Interviewer: The target is an SMI1/KNR4 family (SUKH-1) protein from Eubacteriales: MWAKFDFNDPYEGEIIESINNIPIPVEYIDFMKKHNGGEGDTGKSWLLLYPFEELVEINEDYQEYLKDGFIIGSNGGGELFGINGDGKYFIVPDIVEEEYLTVIGNSIENLPEDINRYWSNQ

The starting binder is a nanobody, numbered sequentially rather than by an antibody scheme: EVQLQESGGGLVQAGGSLRLSCAASGRTFSAFVMGWFRQAPGKEREFVAEISYFRDITYYADSVKGRFTISRDNAKNTVYLQMNSLKPEDTAVYYCAARREGLPDLLYWGQGTQVTVSS

Predicted structure:
């Protein structure tokens, strides 16, 4: 599902294993070692994945509002994407709060399809 | 974590134009929604315009729509407010602001720049 994505070069920096004390899934780290984020069209949504090295600073502002997860990307139109403490991928619309999270999948490989499925069911 | 510095304010006659700039510094300019607010003497600070981090999605207050244009240059970490057809009612201190998507009430502010529109 990543076929039309404009990926950044591989991440070659220091590997951190958590953001705000939430574990980063090994499969996400492995993905970022090959593709350090990027952007593209999933079919039903735009998706920007932040570079790995930016995640800590970006998530400093979210930590007061999101205790069991961290933000990894955006569609630029008011929805954010993240990973929770169970290693599941979620979407949050409008306002970042725990009660507004919707789990949409469990792997980065499937994330574009999981996003498309979410919008198909709205 | 982000620091904002406005420039470009000044005195202008009604009907004139000004362009405000806001230079952002700090580690991460990315993932910020950027905007402008203003505060006239004796009034509350009010929203003027904002622009998304990417895809150039913009919103304007009704009072400035069609006269003001917000834009950003991410390579220069700068946001602009082009103000045309200025009126005495536009006289205010103009503040650059930044926020993360999804956090509409957590704003970082610049120091402000004075805009004065004379009759």
């Amino acid at each position: 599902m990543w076929a039309k994505f404009d990926f950044n070069d591989p991440y070659e920096g220091e590997i951190i294993e958590s953001i705000n004390n939430i574990p980063i899934p090994v499969e996400y780290i492995d993905f970022m070692k090959k593709h350090n984020g990027g952007e593209g069209d999933t079919g039903k949504s735009w998706l920007l994945l932040y570079p790995f090295e930016e995640l800590v600073e970006i998530n400093e502002d979210y930590q007061e509002y999101l205790k069991d997860g961290f933000i990894i990307g955006s569609n630029g139109g008011g929805e954010l994407f993240g990973i929770n403490g169970d290693g599941k991928y979620f979407i949050v619309p409008d306002i970042v709060e725990e009660e507004y999270l919707t789990v949409i999948g469990n792997s980065i490989e499937n994330l574009p399809e999981d996003i498309n499925r979410y919008w198909s069911n709205q | 974590e982000v620091q904002l510095q406005e420039s470009g304010g000044g005195l202008v006659q009604a009907g004139g134009s000004l362009r405000l700039s806001c230079a952002a510094s700090g580690r991460t300019f990315s993932a910020f929604v950027m905007g402008w607010f203003r505060q006239a003497p004796g009034k509350e600070r009010e929203f003027v315009a904002e622009i998304s981090y990417f895809r150039d999605i913009t919103y304007y207050a009704d009072s400035v729509k069609g006269r003001f244009t917000i834009s950003r240059d991410n390579a220069k970490n700068t946001v602009y407010l082009q103000m045309n057809s200025l009126k005495p009612e536009d006289t205010a201190v103009y503040y650059c602001a930044a926020r993360r998507e999804g956090l509409p009430d957590l704003l970082y502010w610049g120091q402000g720049t004075q805009v004065t529109v004379s009759s």

Where does it sit?

Designer: CDR1 and CDR3 meet a helical face carrying the target's acidic Glu54, Glu57 and Asp61. CDR3 also reaches target Leu80 and Ile95, while CDR2 lies against target Trp46, Leu48 and a glycine-rich loop, Gly76 to Gly78. All structures and outcomes here are computed predictions, not laboratory measurements.

Interviewer: What does the first trial, Phe54Leu/Gly102Ile, do?

Designer: It brings a large predicted loss. In CDR2, Leu54 lacks the ring's contacts with target Trp46 and Asn75. In CDR3, Ile102 gains packing around target Leu80 but loses glycine's backbone hydrogen bond to target Val96. Either edit could be responsible.

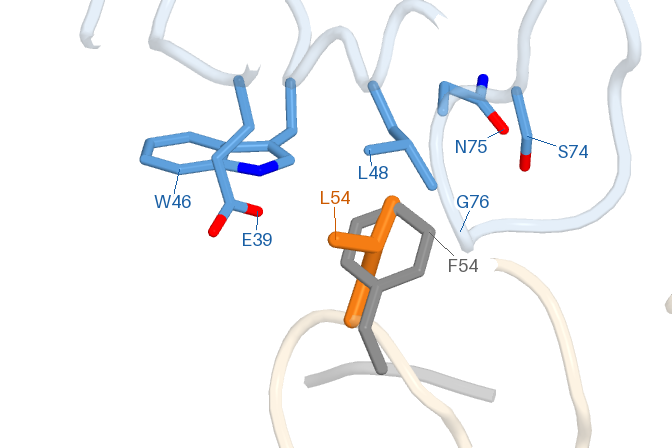
Phe54Leu, with the old side chain gray, the new one orange, and target residues including Trp46, Leu48 and Gly76 blue. Each close-up shows one of several predicted models, with close polar atoms joined by dashes; the text follows the consensus of the predictions, so the two can differ.

Interviewer: And Arg55Gly?

Designer: It is expected to hurt. Arg55 in CDR2 rests against target Trp46, and glycine has no side chain to replace that contact. The starting design remains the reference, the best so far.

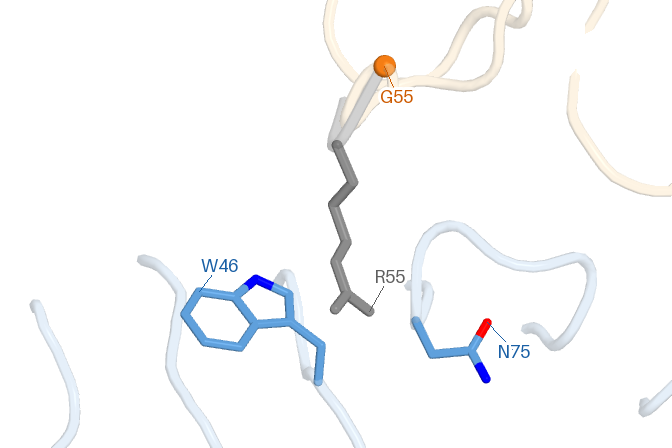
Arg55Gly beside target Trp46 and Asn75.

Interviewer: What about Ser52Tyr/Arg55Gly/Gly102Ile?

Designer: Computed binding goes up, and all three edits enter the reference. Where CDR2's Ser52 only grazes target Gly76, Tyr52 lies along the glycine-rich loop, whose exposed backbone plausibly suits a flat ring. Ile102 trades the backbone bond for hydrophobic contact with target Leu80 and Ile95, and Gly55 again gives up target Trp46. Tyr52 may drive the gain, but it isn't isolated.

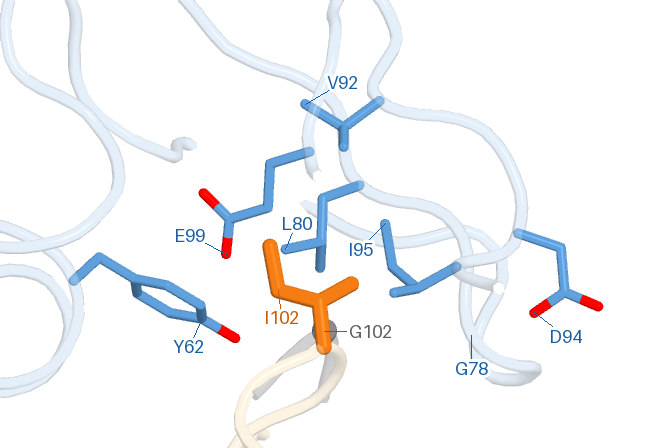
Gly102Ile among target Leu80, Val92, Asp94 and Ile95.

Interviewer: How does Phe54Leu fare on this reference?

Designer: It is a predicted gain and is kept. Here Phe54 contacts only target Gly76. Leu54 preserves that packing and backbone hydrogen bond while also reaching target Trp46. Given the first trial, the best fit here seems to depend on neighboring residues.

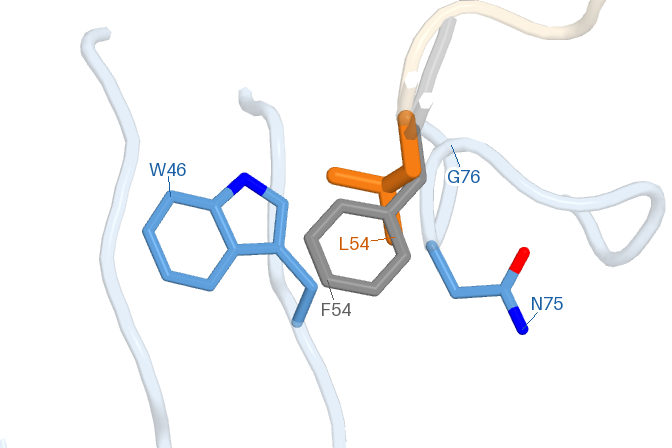
Phe54Leu near target Trp46, Asn75 and Gly76.

Interviewer: What comes of Tyr53Phe/Arg100Phe?

Designer: Computed binding drops steeply, and the binder cannot be placed reliably. In the reference, CDR2's Tyr53 hydrogen-bonds to target Glu39, and CDR3's Arg100 forms a salt bridge with target Asp61. Phenylalanine's side chain can do neither, a likely cause.

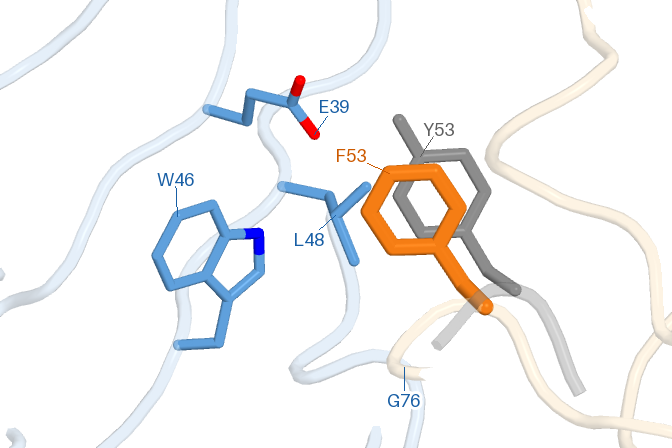
Tyr53Phe with target Glu39, Trp46, Leu48 and Gly76.

Interviewer: And Thr28Arg/Ala31Trp/Tyr52Leu?

Designer: They are predicted to impair binding greatly. In CDR1, Arg28 swaps a hydrogen bond to target Glu57 for a salt bridge, but both it and the bulky Trp31 lose target Ile58. Leu52 touches only Gly77 of the target loop. Poorer fit may outweigh the added charge pairing.

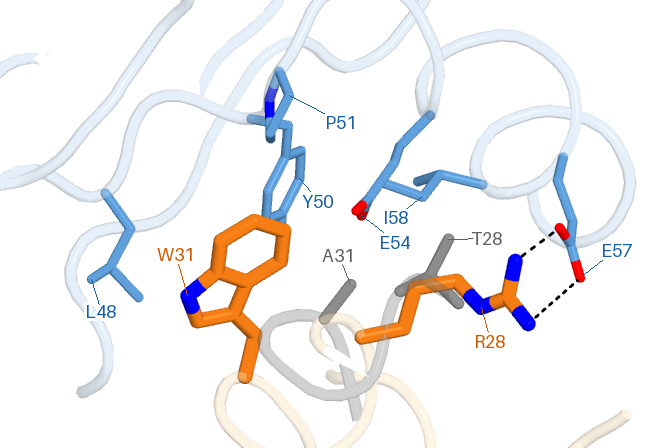
Thr28Arg/Ala31Trp facing target Tyr50, Glu54, Glu57 and Ile58.

Interviewer: What does Arg27Ser/Thr28Arg/Tyr52Asn give?

Designer: A large predicted loss. In CDR1, position 27 makes only glancing contact either way, while Arg28 loses threonine's packing on the target helix and its hydrogen bond to Glu57 there. Asn52 merely brushes the loop that tyrosine covers, so two patches appear to loosen together.

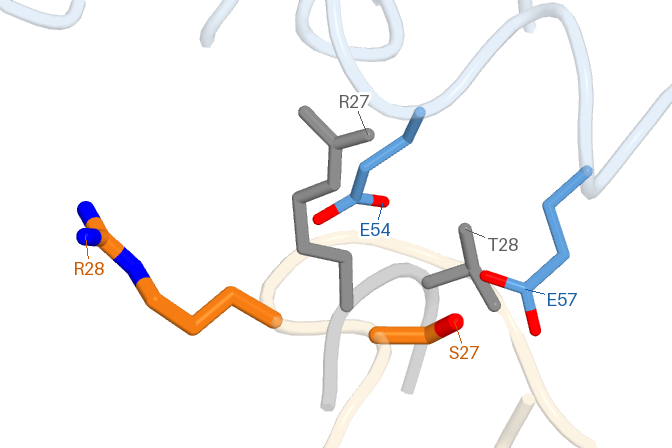
Arg27Ser/Thr28Arg near target Glu54 and Glu57, with the old binder laid onto the new pose.

Interviewer: How about Tyr52His/Ile102Phe/Leu106Arg?

Designer: This is expected to hurt badly. His52 keeps only Gly77 of the target loop. Phe102 still meets target Leu80 and Val92, and CDR3's Arg106 replaces packing against target Asp61 with a hydrogen bond to its backbone. Binder Thr28 also loses target Glu57 and Ile58. No single edit can be blamed.

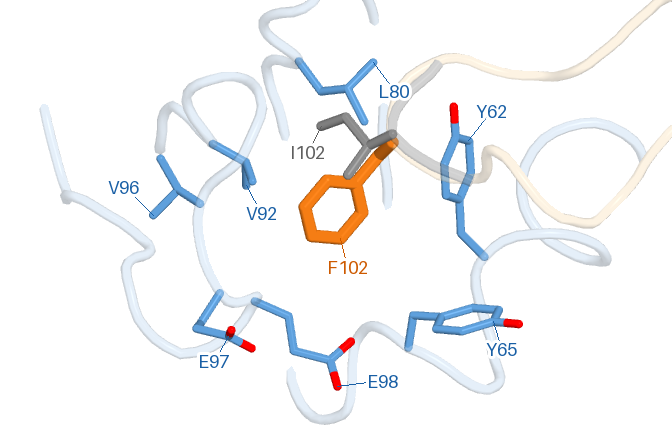
Ile102Phe among target Tyr62, Leu80, Val92 and Glu98.

Interviewer: What happens with Arg100Trp/Glu101Gln?

Designer: Computed binding goes down sharply, leaving no trustworthy arrangement. Tryptophan cannot reproduce arginine's salt bridge to target Asp61. The reference's Glu101 hydrogen-bonds to target Ser74 and the Gly78 backbone, and glutamine, which exchanges an acceptor oxygen for a donor group, may disturb that network.

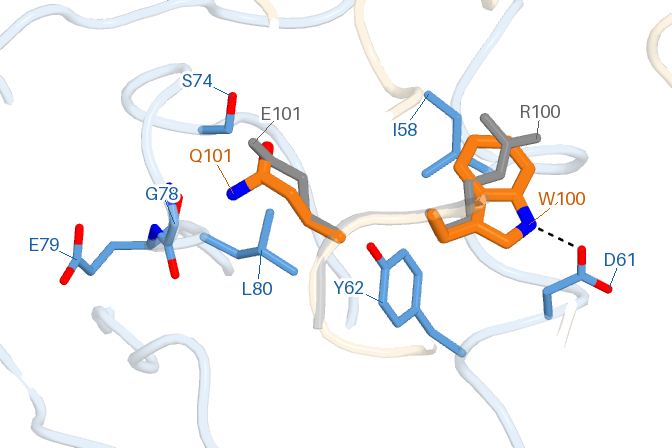
Arg100Trp/Glu101Gln with target Asp61, Tyr62, Ser74 and Gly78.

Interviewer: And Tyr108Asn alone?

Designer: It is predicted to impair binding. Tyr108, at the end of CDR3, leans on target Asp61 and hydrogen-bonds to it. Asparagine makes no lasting contact, probably because it is too short.

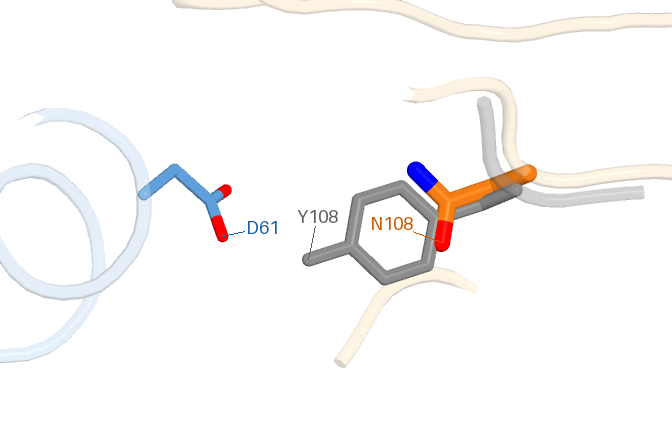
Tyr108Asn beside target Asp61.

Interviewer: What about Leu103Met?

Designer: Computed binding is essentially unchanged, so the reference keeps Leu103. Methionine holds this CDR3 position's contacts with target Asp61 and Tyr62 but misses Tyr65, suggesting some tolerance for a similar hydrophobic side chain.

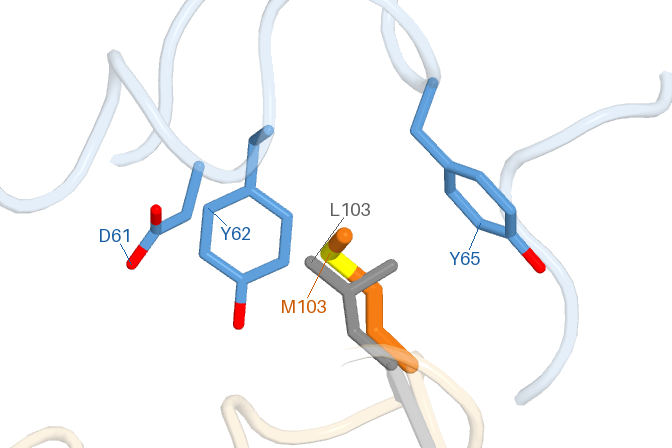
Leu103Met against target Asp61, Tyr62 and Tyr65.

Interviewer: How does Tyr52Arg/Arg100Lys/Leu106Gln do?

Designer: It is a heavy predicted loss, with the placement too uncertain to read new contacts. The edits replace the ring on the target's glycine-rich loop and two partners of target Asp61. Keeping a positive charge at binder position 100 is not enough in this combination.

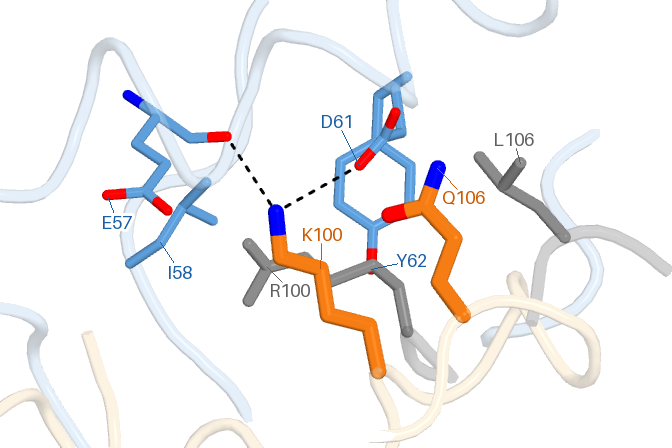
Arg100Lys/Leu106Gln near target Glu57, Ile58, Asp61 and Tyr62.

Interviewer: And Tyr53Trp/Leu106Tyr?

Designer: The pair is expected to help, and both join the reference. Trp53 retains packing on target Glu39 and Leu48 and a hydrogen bond to Glu39, which its ring NH can donate, but loses target Gly76. Tyr106 lets go of target Asp61. Elsewhere, binder Glu1 and Arg27 gain hydrogen bonds while Thr28 and Glu101 give some up. These mixed changes don't clearly explain the gain.

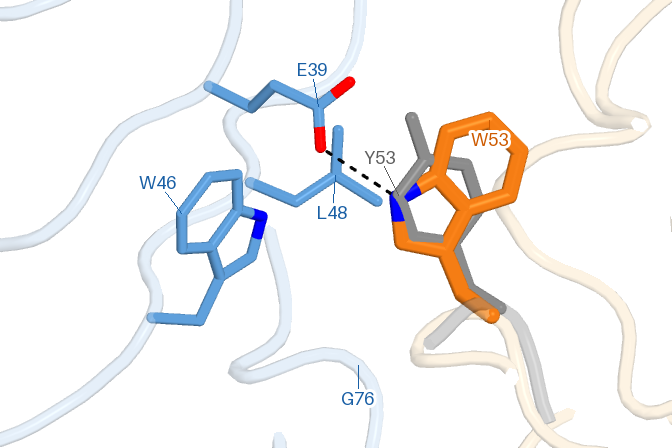
Tyr53Trp with target Glu39, Trp46, Leu48 and Gly76.

Interviewer: What does Ser30Ala do?

Designer: Computed binding goes down. Either residue at this CDR1 position touches target Leu48, but binder Arg27 loses its bonds to target Glu53 and Glu57, and binder Thr28 slips off Glu57. The serine hydroxyl may help hold CDR1 in shape.

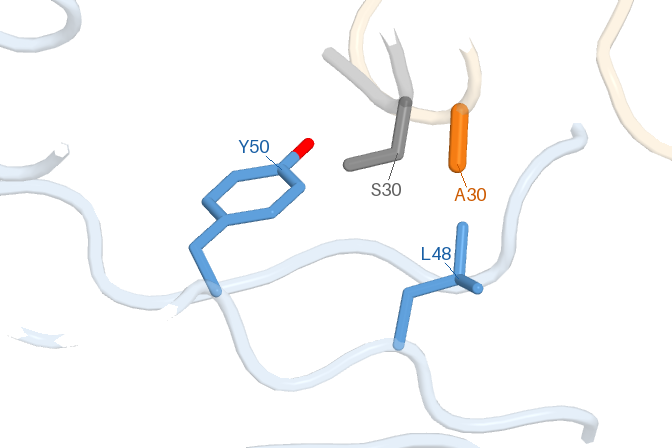
Ser30Ala beside target Leu48 and Tyr50.

Interviewer: And Ala31Gly/Leu54Tyr?

Designer: That is a predicted loss. Tyr54 keeps leucine's contacts with target Trp46 and Gly76, whereas Gly31 loses alanine's with target Tyr50 and Ile58. The missing methyl group is a plausible cause, though the edits aren't separated.

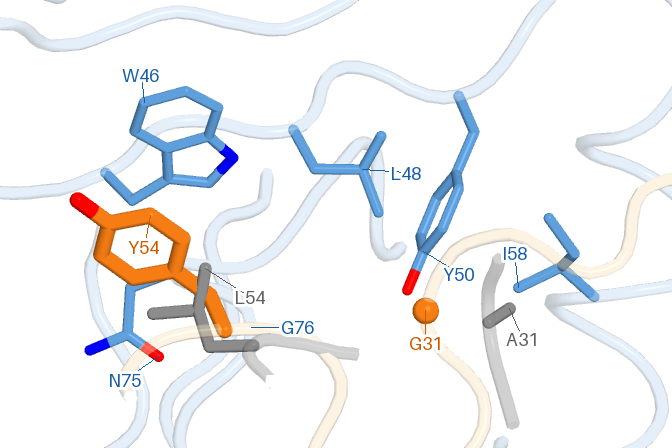
Ala31Gly/Leu54Tyr with target Trp46, Tyr50, Ile58 and Gly76.

Interviewer: Which design is best overall?

Designer: The one carrying Ser52Tyr/Tyr53Trp/Phe54Leu/Arg55Gly/Gly102Ile/Leu106Tyr, a large predicted gain over the start with a confidently modelled interface. Its sequence is: EVQLQESGGGLVQAGGSLRLSCAASGRTFSAFVMGWFRQAPGKEREFVAEIYWLGDITYYADSVKGRFTISRDNAKNTVYLQMNSLKPEDTAVYYCAARREILPDYLYWGQGTQVTVSS

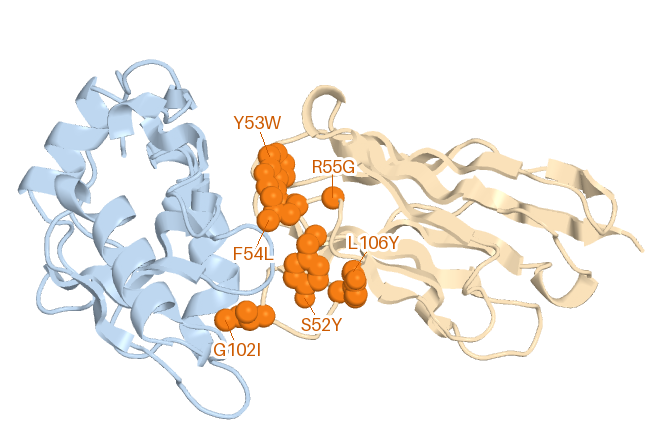
The whole final complex, with the target pale blue, the binder pale orange and side chains differing from the start as orange spheres.

Interviewer: So what does this target want from a binder?

Designer: In CDR2, the predictions favor tyrosine at 52 along the target's glycine-rich loop, an aromatic hydrogen-bond donor at 53 for target Glu39 and, alongside Tyr52, leucine at 54 against target Trp46.

In CDR3, they favor Arg100 and Tyr108 engaging target Asp61, Glu101 bonding to target Ser74, and aliphatic side chains at 102 and 103 near target Leu80 and Tyr62. In CDR1, they favor compact Thr28 and Ala31 against target Ile58, with serine at 30.

They argue against shortening binder Tyr108 or removing Ser30's hydroxyl. Every trial replacing binder Tyr52, Arg100 or Thr28 gives a large predicted loss, though always with other edits present. Acidic as this surface is, no trial adding arginine is expected to help, so fit and well-placed hydrogen bonds appear to matter more than extra positive charge.